# Nanobody mutations against an EthD domain-containing protein

The target was an EthD domain-containing protein from Leotiomycetes.

Target sequence: MAPPGLLWVNSKITSPQVSKDSFNKWYNQVHIPDIFASQGIESACRYKSTNPSADHPYLALYHIKDLDFLISAEFQAIPRTSTDYFPGPTHLCFDYAHFTSRIYEHIDTYEPDPVVSAAQRILISLL

Starting nanobody, numbered sequentially rather than by an antibody scheme: QVQLVESGGGLVQPGRSLRLSCAASGYNFDIFATAWYRQAPGKQRELVASIFGEVLTKYADSVKGRFTISRDNGKNTVYLQMNSLKPEDTAVYYCNVNYPNYWGQGTQVTVSS

Predicted structure:
């Protein structure tokens, strides 16, 4: 059993046939839900670089329950096509965008007390 | 377009080594696993080894410690180093990439005394 970790994915649009809005809509509404359906991830976040000259301006971070997921049939089976978001004949995201990745093994998690105070929450409920 | 070219198969005596190569084009190794499978006559195709990136690997129990999957930095080539070959390793070895679920034509490995 492999440790938990992080899949770090950069992307850029490589074709004028796919707009920024369309790519991000596909990513957020189709691709990430498809990845969650594979049952291999705990969470996903998407970011855009603040650097206008960034070569791959989009970032997705996936917290992986077990890094062996990345070499599993379930990961390989995640859909990479969409007729709604990618032109034919293939409808394949890889024909319209380029992706790179890095893999990190989890070392530690720092989570300070997530509650400002329980007393403040009680006070709010008494108002 | 994904294209896979396998090479390195052959006839060898037990205990010898072979190195298989899978040269891929149009495939992004950074975001997919690449795998070696094998199929012996009359048997189902089975996973031998897989690799994601350069370091995340998985092996069938029957080949652990004898086979090593690796990827060449700067080339789209995945290797299977097969050491201490046994007659039961005799099979057609296939390179597989997930998308578009493409298989190479296979390379025959025959281990015979």
């Amino acid at each position: 059993m492999a440790p938990p970790g992080l899949l770090w994915v950069n992307s850029k649009i490589t074709s004028p046939q796919v707009s920024k809005d369309s790519f991000n809509k596909w990513y957020n509404q189709v691709h990430i839900p498809d990845i969650f359906a594979s049952q291999g991830i705990e969470s996903a976040c998407r970011y855009k670089s603040t650097n206008p000259s960034a070569d791959h301006p989009y970032l997705a971070l996936y917290h992986i329950k077990d890094l062996d997921f990345l070499i599993s049939a379930e990961f390989q089976a995640i859909p990479r096509t969409s007729t709604d978001y990618f032109p034919g004949p293939t409808h394949l995201c890889f024909d319209y965008a380029h992706f790179t990745s890095r893999i990190y093994e989890h070392i530690d998690t720092y989570e300070p007390d997530p509650v400002v105070s329980a007393a403040q929450r009680i006070l709010i409920s008494l108002l | 377009q994904v294209q896979l070219v396998e090479s390195g198969g052959g006839l060898v005596q037990p205990g010898r080594s072979l190195r298989l190569s899978c040269a891929a084009s149009g495939y992004n190794f950074d975001i997919f696993a690449t795998a070696w499978y094998r199929q012996a006559p009359g048997k189902q195709r089975e996973l031998v080894a897989s690799i994601f990136g350069e370091v995340l690997t998985k092996y069938a129990d029957s080949v652990k410690g004898r086979f090593t999957i690796s990827r060449d930095n700067g080339k789209n080539t995945v290797y299977l180093q097969m050491n201490s070959l046994k007659p039961e390793d005799t099979a057609v070895y296939y390179c597989n990439v997930n998308y578009p679920n493409y298989w190479g034509q296979g390379t025959q490995v025959t281990v015979s005394s």

All structures and binding changes were computed predictions, not laboratory measurements.

## Round 1

The nanobody received phenylalanine in place of both Leu56 and Lys58 in CDR2, and tyrosine in place of Asn98 in CDR3. Leu56 had touched target Leu67, Leu70, Ile71 and Ile103, Lys58 had met Ile71, and Asn98 had hydrogen-bonded to the Gln76 backbone.

The variant came out behind the starting design in the prediction. It could not be placed reliably, so contacts did not explain the loss.

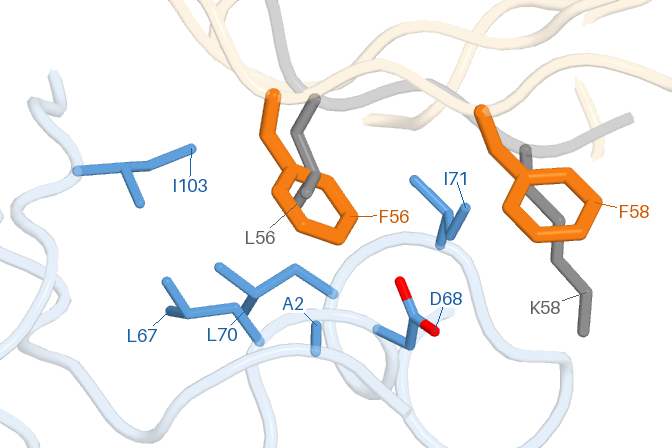
Phenylalanine at binder positions 56 and 58 (orange, old side chains gray) near target Leu67, Ile71 and Ile103 (blue). Each close-up shows one of several predicted models, with close polar atoms joined by dashes; the description keeps to bonds found in a majority of the models.

## Round 2

Phenylalanine went in place of Ala33 in CDR1, and glutamine in place of Ser50 in CDR2. Both small residues had grazed target Ile71, and Ala33 also Leu70 and Gln76.

The pair was predicted to weaken binding. No dependable pose emerged; the larger side chains may have lacked room.

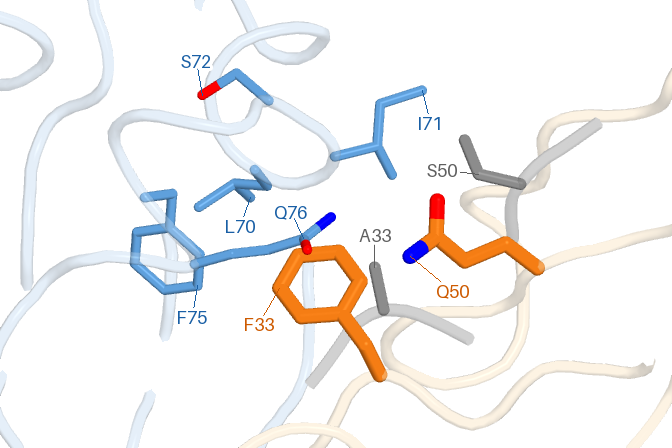
Binder Phe33 and Gln50 with target Leu70, Ile71 and Gln76.

## Round 3

This round put leucine in place of Phe32 in CDR1 and asparagine in place of Gly53 in CDR2. Phe32 had rested on target Arg80 and Phe94, while Gly53 had no steady partner.

The mutations were expected to enhance affinity, and both entered the running best. Leu32 kept the Phe94 contact. Asn53 hydrogen-bonded to the backbone and side chain of target Ser101 and touched Ile103, while binder Tyr99 and Pro100 gained target Pro79 and Leu92, respectively. An amide supplying bonds that glycine's missing side chain could not was a plausible benefit, though neither mutation was tested alone.

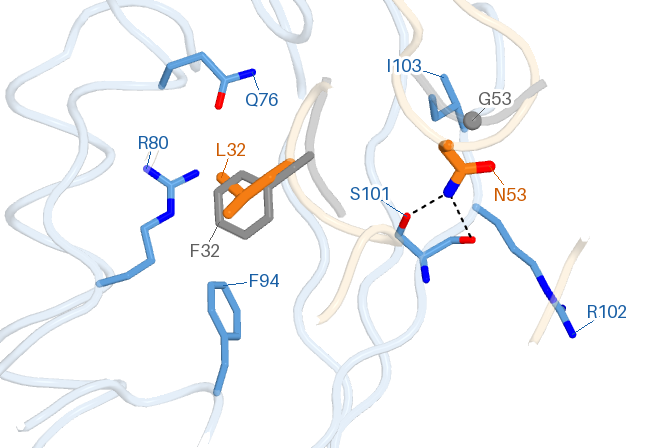
Binder Leu32 and Asn53 with target Phe94, Ser101 and Ile103.

## Round 4

CDR1 took valine in place of Asn28 and arginine in place of Ile31. Both originals had contacted target Phe94 and Phe99, with Asn28 bonding to the latter's backbone.

The result was far inferior by the score, and its placement was uncertain. A charge facing two aromatic rings, or the lost amide, could have been costly.

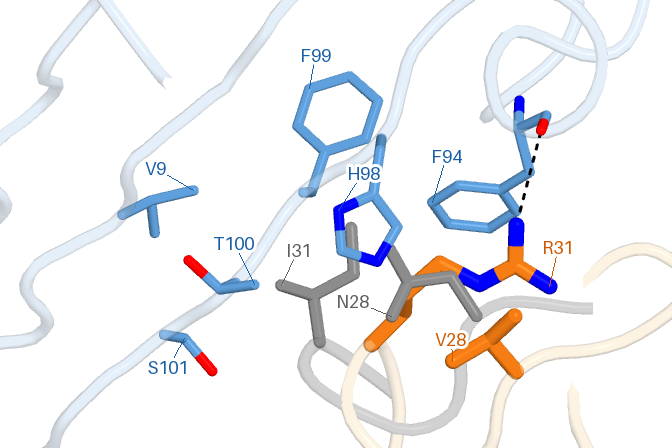
Binder Val28 and Arg31 with target Phe94, His98 and Phe99.

## Round 5

The mutations were valine in place of Ile51, lysine in place of Phe52 and arginine in place of Asn98. In CDR2, Ile51 had brushed target Ile71, and Phe52 had nestled among Leu7, Leu70, Phe75 and Ile103. Asn98 had touched target Gln76.

Predicted binding weakened sharply, with no trustworthy pose. Charged lysine was probably a poor match for that hydrophobic patch.

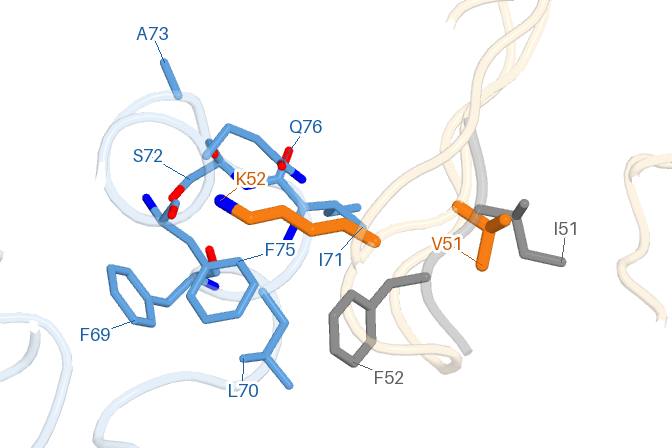
Binder Val51 and Lys52, overlaid on the earlier pose, with target Leu70, Ile71 and Phe75.

## Round 6

Proline went in place of Asp30, methionine in place of Phe52 and asparagine in place of Lys58. Asp30, in CDR1, had touched target Thr100 and bonded through its own backbone to Ser101. Phe52 had covered the hydrophobic patch, and Lys58 had met target Ile71.

This design fell far behind in the prediction and had no reliable placement. Proline's constrained backbone and the loss of the aromatic ring were both possible causes.

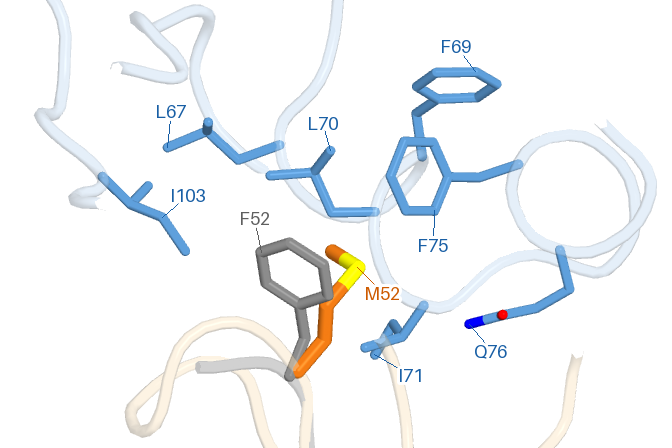
Binder Met52, overlaid on the earlier pose, with target Leu70, Phe75 and Ile103.

## Round 7

The binder carried serine in place of Leu32, methionine in place of Ala33 and tryptophan in place of Phe52. These had contacted target Phe94, Ile71 and the hydrophobic patch, respectively.

The combination was expected to reduce affinity greatly. Its pose was unresolved, leaving crowding at 33 and 52, or lost nonpolar contact at 32, as conjectures.

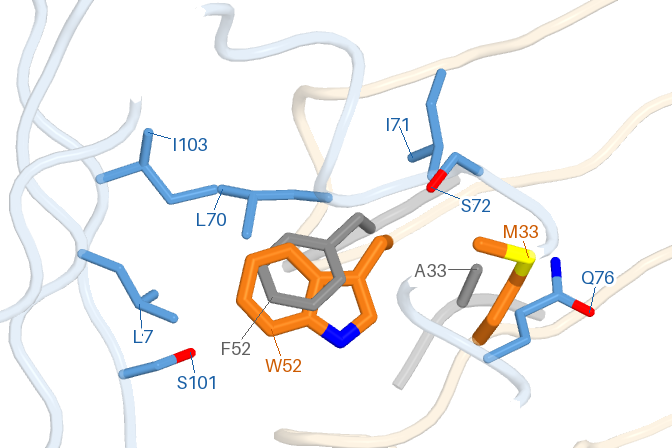
Binder Met33 and Trp52 with target Leu7, Leu70 and Ile71.

## Round 8

Next came asparagine in place of Leu32, which had leaned on target Phe94, and histidine in place of Phe52 on the hydrophobic patch.

By the score, the variant was far inferior, and no clear binding mode appeared. Both mutations set polar groups against nonpolar surfaces, a likely penalty.

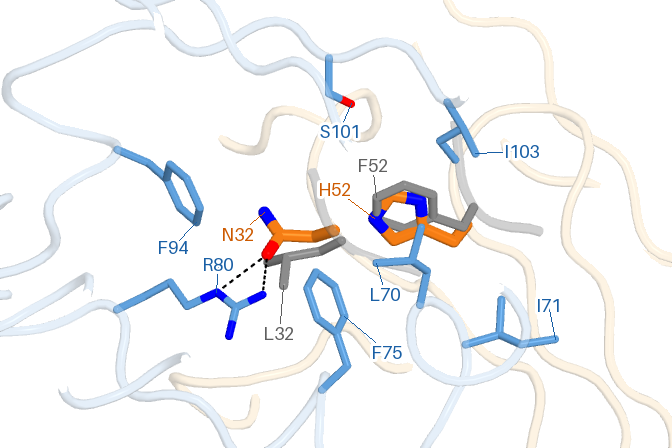
Binder Asn32 and His52 with target Phe75, Phe94 and Ile103.

## Round 9

This round tried isoleucine in place of Asn28 and, in CDR3, valine in place of Tyr99 and threonine in place of Pro100. Asn28 had engaged target Phe94 and Phe99, Tyr99 had lain against Pro79 and Arg80, and Pro100 against Leu92.

Predicted binding was essentially unchanged, and the running best stayed. Ile28 kept target Phe94 without the hydrogen bond to Phe99, Val99 touched Arg80, Leu92 and Phe94, and position 100 lost steady contact. Binder Gln1 and Tyr27 reached target Thr90 and His98, while Asn53 left Ile103. Gains and losses may have cancelled.

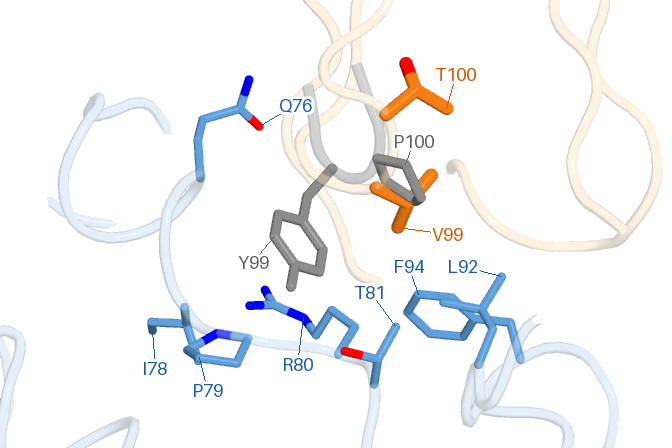
Binder Val99 and Thr100 with target Arg80, Leu92 and Phe94.

## Round 10

Arginine went in place of Tyr27, a CDR1 residue without a steady partner, and tyrosine in place of Phe52 on the hydrophobic patch.

The variant came out about level in the prediction and was not kept. Tyr52 preserved the patch contacts and hydrogen-bonded to target Ser101, suggesting that a similar ring fitted. Arg27 only skimmed target Thr14 and Asp95. Binder Asp30 lost its Ser101 bond, while Asn28 gained bonds to the target backbone at Phe94 and Ala97.

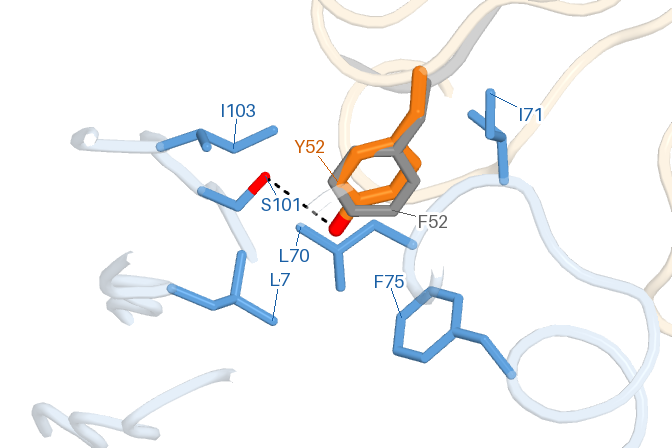
Binder Tyr52 with target Leu7, Leu70, Phe75 and Ser101.

## Round 11

The design had valine in place of both Ile31 and Phe52, and phenylalanine in place of Leu32. Ile31 and Leu32 had shared target Phe94, Ile31 had also touched Phe99, and Phe52 had occupied the hydrophobic patch.

These mutations were predicted to weaken binding severely, and gave no dependable pose. Valine may have been too short to replace the ring at 52.

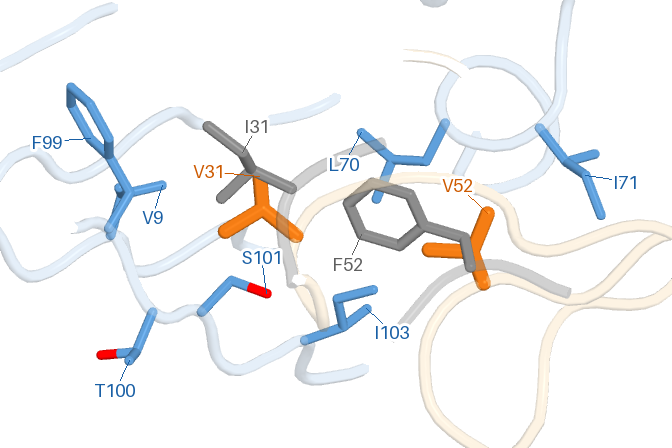
Binder Val31 and Val52 with target Leu70, Phe99 and Ile103.

## Round 12

Valine in place of Ile31 was now paired with glycine in place of Asn98. Ile31 had contacted target Phe94 and Phe99, and Asn98 had touched Gln76.

Superior by the score, this became the running best. Val31 held both aromatic contacts, and Gly98 only grazed Gln76. Binder Asp30 added a bond to the target Ser101 backbone, while Asn53 lost Ile103. Smaller side chains may have let the loops settle, but their separate effects were unknown.

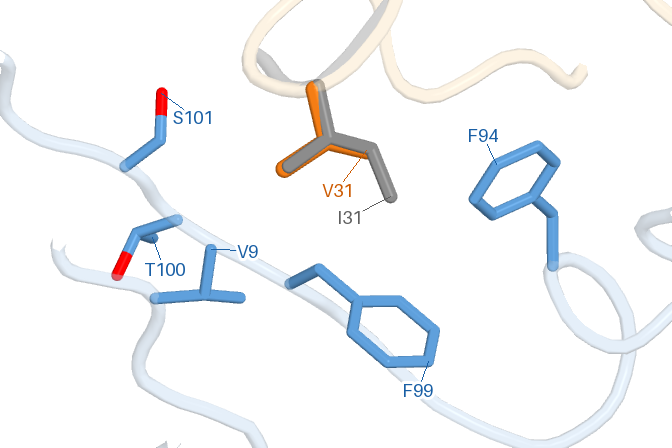
Binder Val31 with target Phe94, Phe99 and Ser101.

## Round 13

Proline went in place of Leu32, isoleucine in place of Leu56 and leucine in place of Gly98. Leu32 had touched target Arg80 and Phe94; Leu56 had met Leu67, Leu70 and Ile103; Gly98 had brushed Gln76.

A large reduction in affinity was expected, and the binder's position was uncertain. Proline may have distorted CDR1, or leucine crowded position 98.

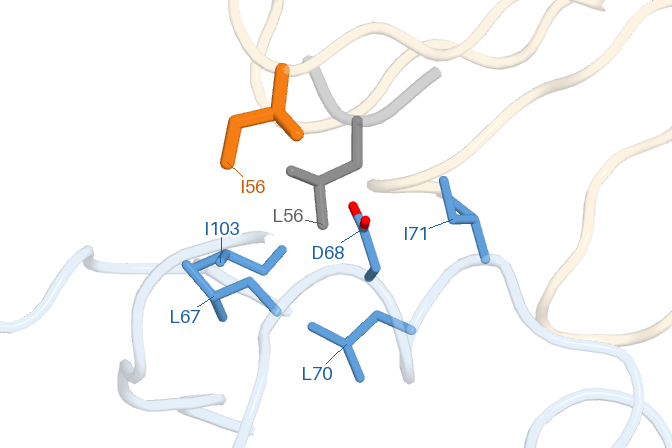
Binder Ile56 with target Leu67, Leu70 and Ile103.

## Round 14

CDR1 received phenylalanine in place of Leu32, beside target Arg80 and Phe94, and valine in place of Ala33, beside target Gln76.

The pair came out behind in the prediction. Phe32 kept the same partners, Val33 added target Ile71 and Asn53 regained Ile103, but binder Asn28 and Tyr99 lost packing against target Phe99 and Thr81, respectively. The extra bulk may have displaced neighbouring residues.

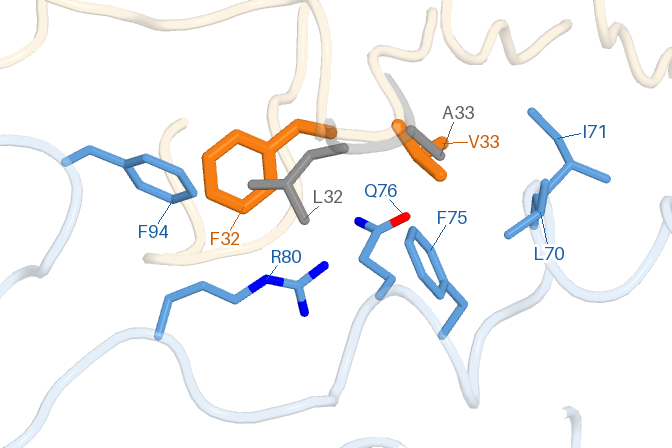
Binder Phe32 and Val33 with target Ile71, Gln76, Arg80 and Phe94.

## Round 15

The mutations were phenylalanine in place of Tyr27, tryptophan in place of Thr57 in CDR2 and leucine in place of Pro100. Tyr27 had rested on target Phe94, while the others had only grazed Ile71 and Leu92, respectively.

This variant was inferior by the score. Phe27 and Trp57 kept the old contacts, Leu100 settled against target Leu92, and binder Tyr99 lost Thr81. These small shifts did not clearly explain the result.

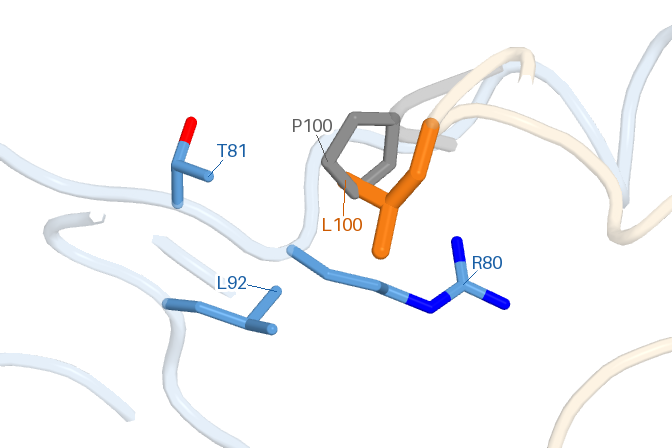
Binder Leu100 with target Arg80, Thr81 and Leu92.

## Round 16

Threonine went in place of Asp30, which had touched target Thr100 and bonded to Ser101, and isoleucine in place of Tyr99. That tyrosine had lain along target Ile78 to Thr81 and bonded backbone to backbone with Gln76.

Binding was predicted to weaken. Thr30 scarcely reached Ser101, binder Asn53 lost its bond to that serine's side chain, and Ile99 shifted to target Leu92 and Phe94. The eroded hydrogen bonding probably outweighed gains elsewhere, including a bond from binder Ser50 to the target Ile71 backbone.

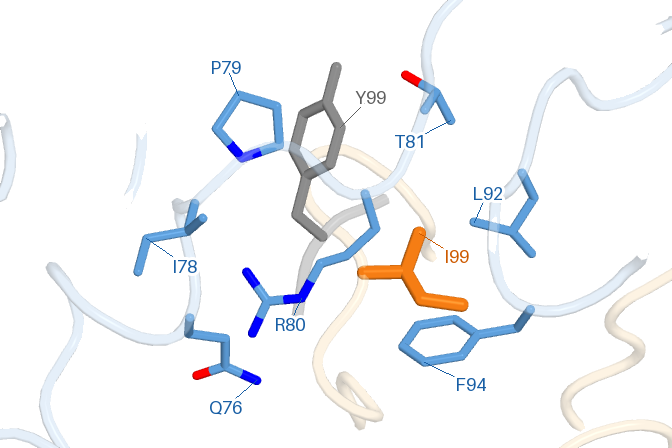
Binder Ile99 with target Gln76, Arg80, Leu92 and Phe94.

## Round 17

The binder took valine in place of Phe52 and arginine in place of both Tyr99 and Tyr102 in CDR3. Phe52 had covered the hydrophobic patch, Tyr99 had engaged target Gln76 and Ile78 to Thr81, and Tyr102 had skimmed Leu92.

The mutations were expected to reduce affinity. Val52 touched only target Ile71, Arg99 bonded to the Ala77 backbone and met Arg80, and position 102 had no steady partner. Binder Val31 reached target Leu7 and Phe75, while Asn28 lost Phe99 and Asp30 lost Thr100. CDR1 seemingly slid toward the vacated patch at the expense of its own contacts.

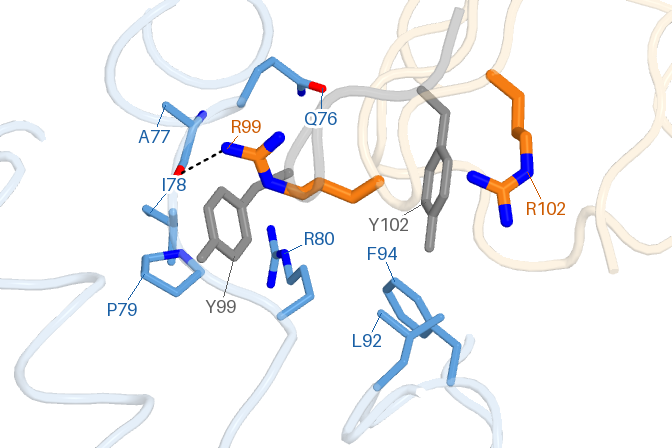
Binder Arg99 and Arg102 with target Ala77, Arg80 and Leu92.

## Round 18

Phenylalanine in place of Leu32 was combined with aspartate in place of Ser50. Leu32 had contacted target Arg80 and Phe94, and Ser50 had grazed Ile71.

The prediction put this variant far behind. Phe32 kept both partners, Asp50 pressed against Ile71, and binder Asn28 lost packing with target Phe99. A carboxylate against a nonpolar side chain may have been costly to strip of water.

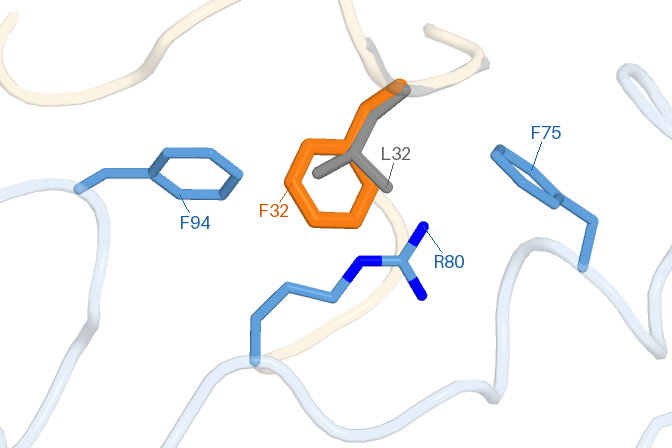
Binder Phe32 with target Phe75, Arg80 and Phe94.

## Round 19

This round put valine in place of Ala33, isoleucine in place of Leu56 and asparagine in place of Tyr99. Ala33 had touched target Gln76; Leu56 had met Leu67, Leu70 and Ile103; Tyr99 had engaged Gln76 and Ile78 to Thr81.

The combination was predicted to strengthen binding and became the running best. Val33 contacted target Ile71, Phe75 and Gln76, Ile56 traded Leu70 for Ile71, and Asn99 bonded to the Gln76 and Ile78 backbones. Binder Val31 added target Thr100 and Ser101, and Ser50 settled on Ile71, although Asn28 lost packing with Phe99 and Leu32 with Arg80. Closer packing around Ile71 and the new hydrogen bonding plausibly helped together; Val33 and Ile56 had each appeared in a losing combination.

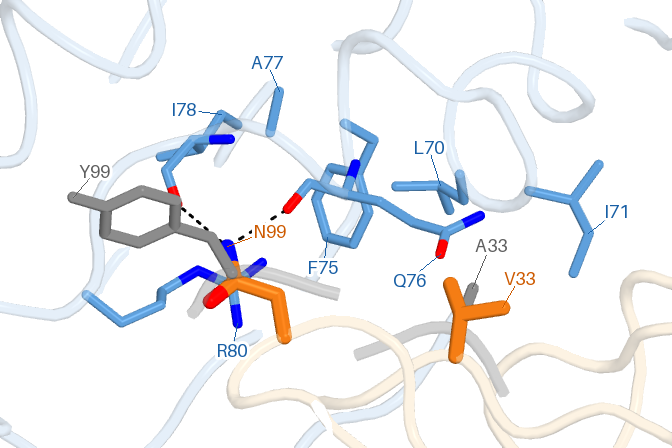
Binder Val33 and Asn99 with target Ile71, Phe75, Gln76 and Ile78.

## The resulting design

The round 19 design was the overall best, far superior to the start by the score. It carried Val31, Leu32, Val33, Asn53, Ile56, Gly98 and Asn99, and its interface was predicted with confidence.

Final sequence: QVQLVESGGGLVQPGRSLRLSCAASGYNFDVLVTAWYRQAPGKQRELVASIFNEVITKYADSVKGRFTISRDNGKNTVYLQMNSLKPEDTAVYYCNVGNPNYWGQGTQVTVSS

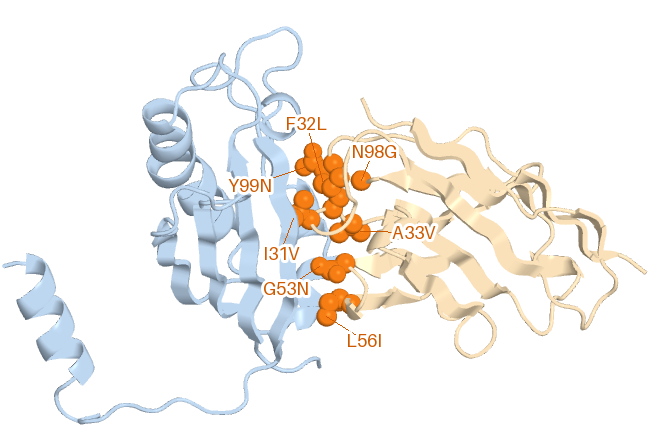
The final complex, with the target pale blue, the binder pale orange and side chains that differ from the start as orange spheres.

## What the predictions favored

The predictions favored phenylalanine at binder position 52, against target Leu7, Leu70, Phe75 and Ile103, with tyrosine apparently tolerated. Modest aliphatic side chains completed the nonpolar surface: binder Val31 and Leu32 on target Phe94, and binder Val33 and Ile56 around target Ile71.

Short polar side chains suited the target's exposed backbone, with binder Asp30 and Asn53 bonding to target Ser101, and binder Asn99 to target Gln76 and Ile78. Glycine sufficed at binder position 98.

The binder changes to avoid were the other replacements tried at 52; polar residues, proline or phenylalanine at 32; large side chains at 33 or 98; new charges at 31 or 50; and loss of Asp30. Because mutations always came in groups, each preference remained an inference from combinations.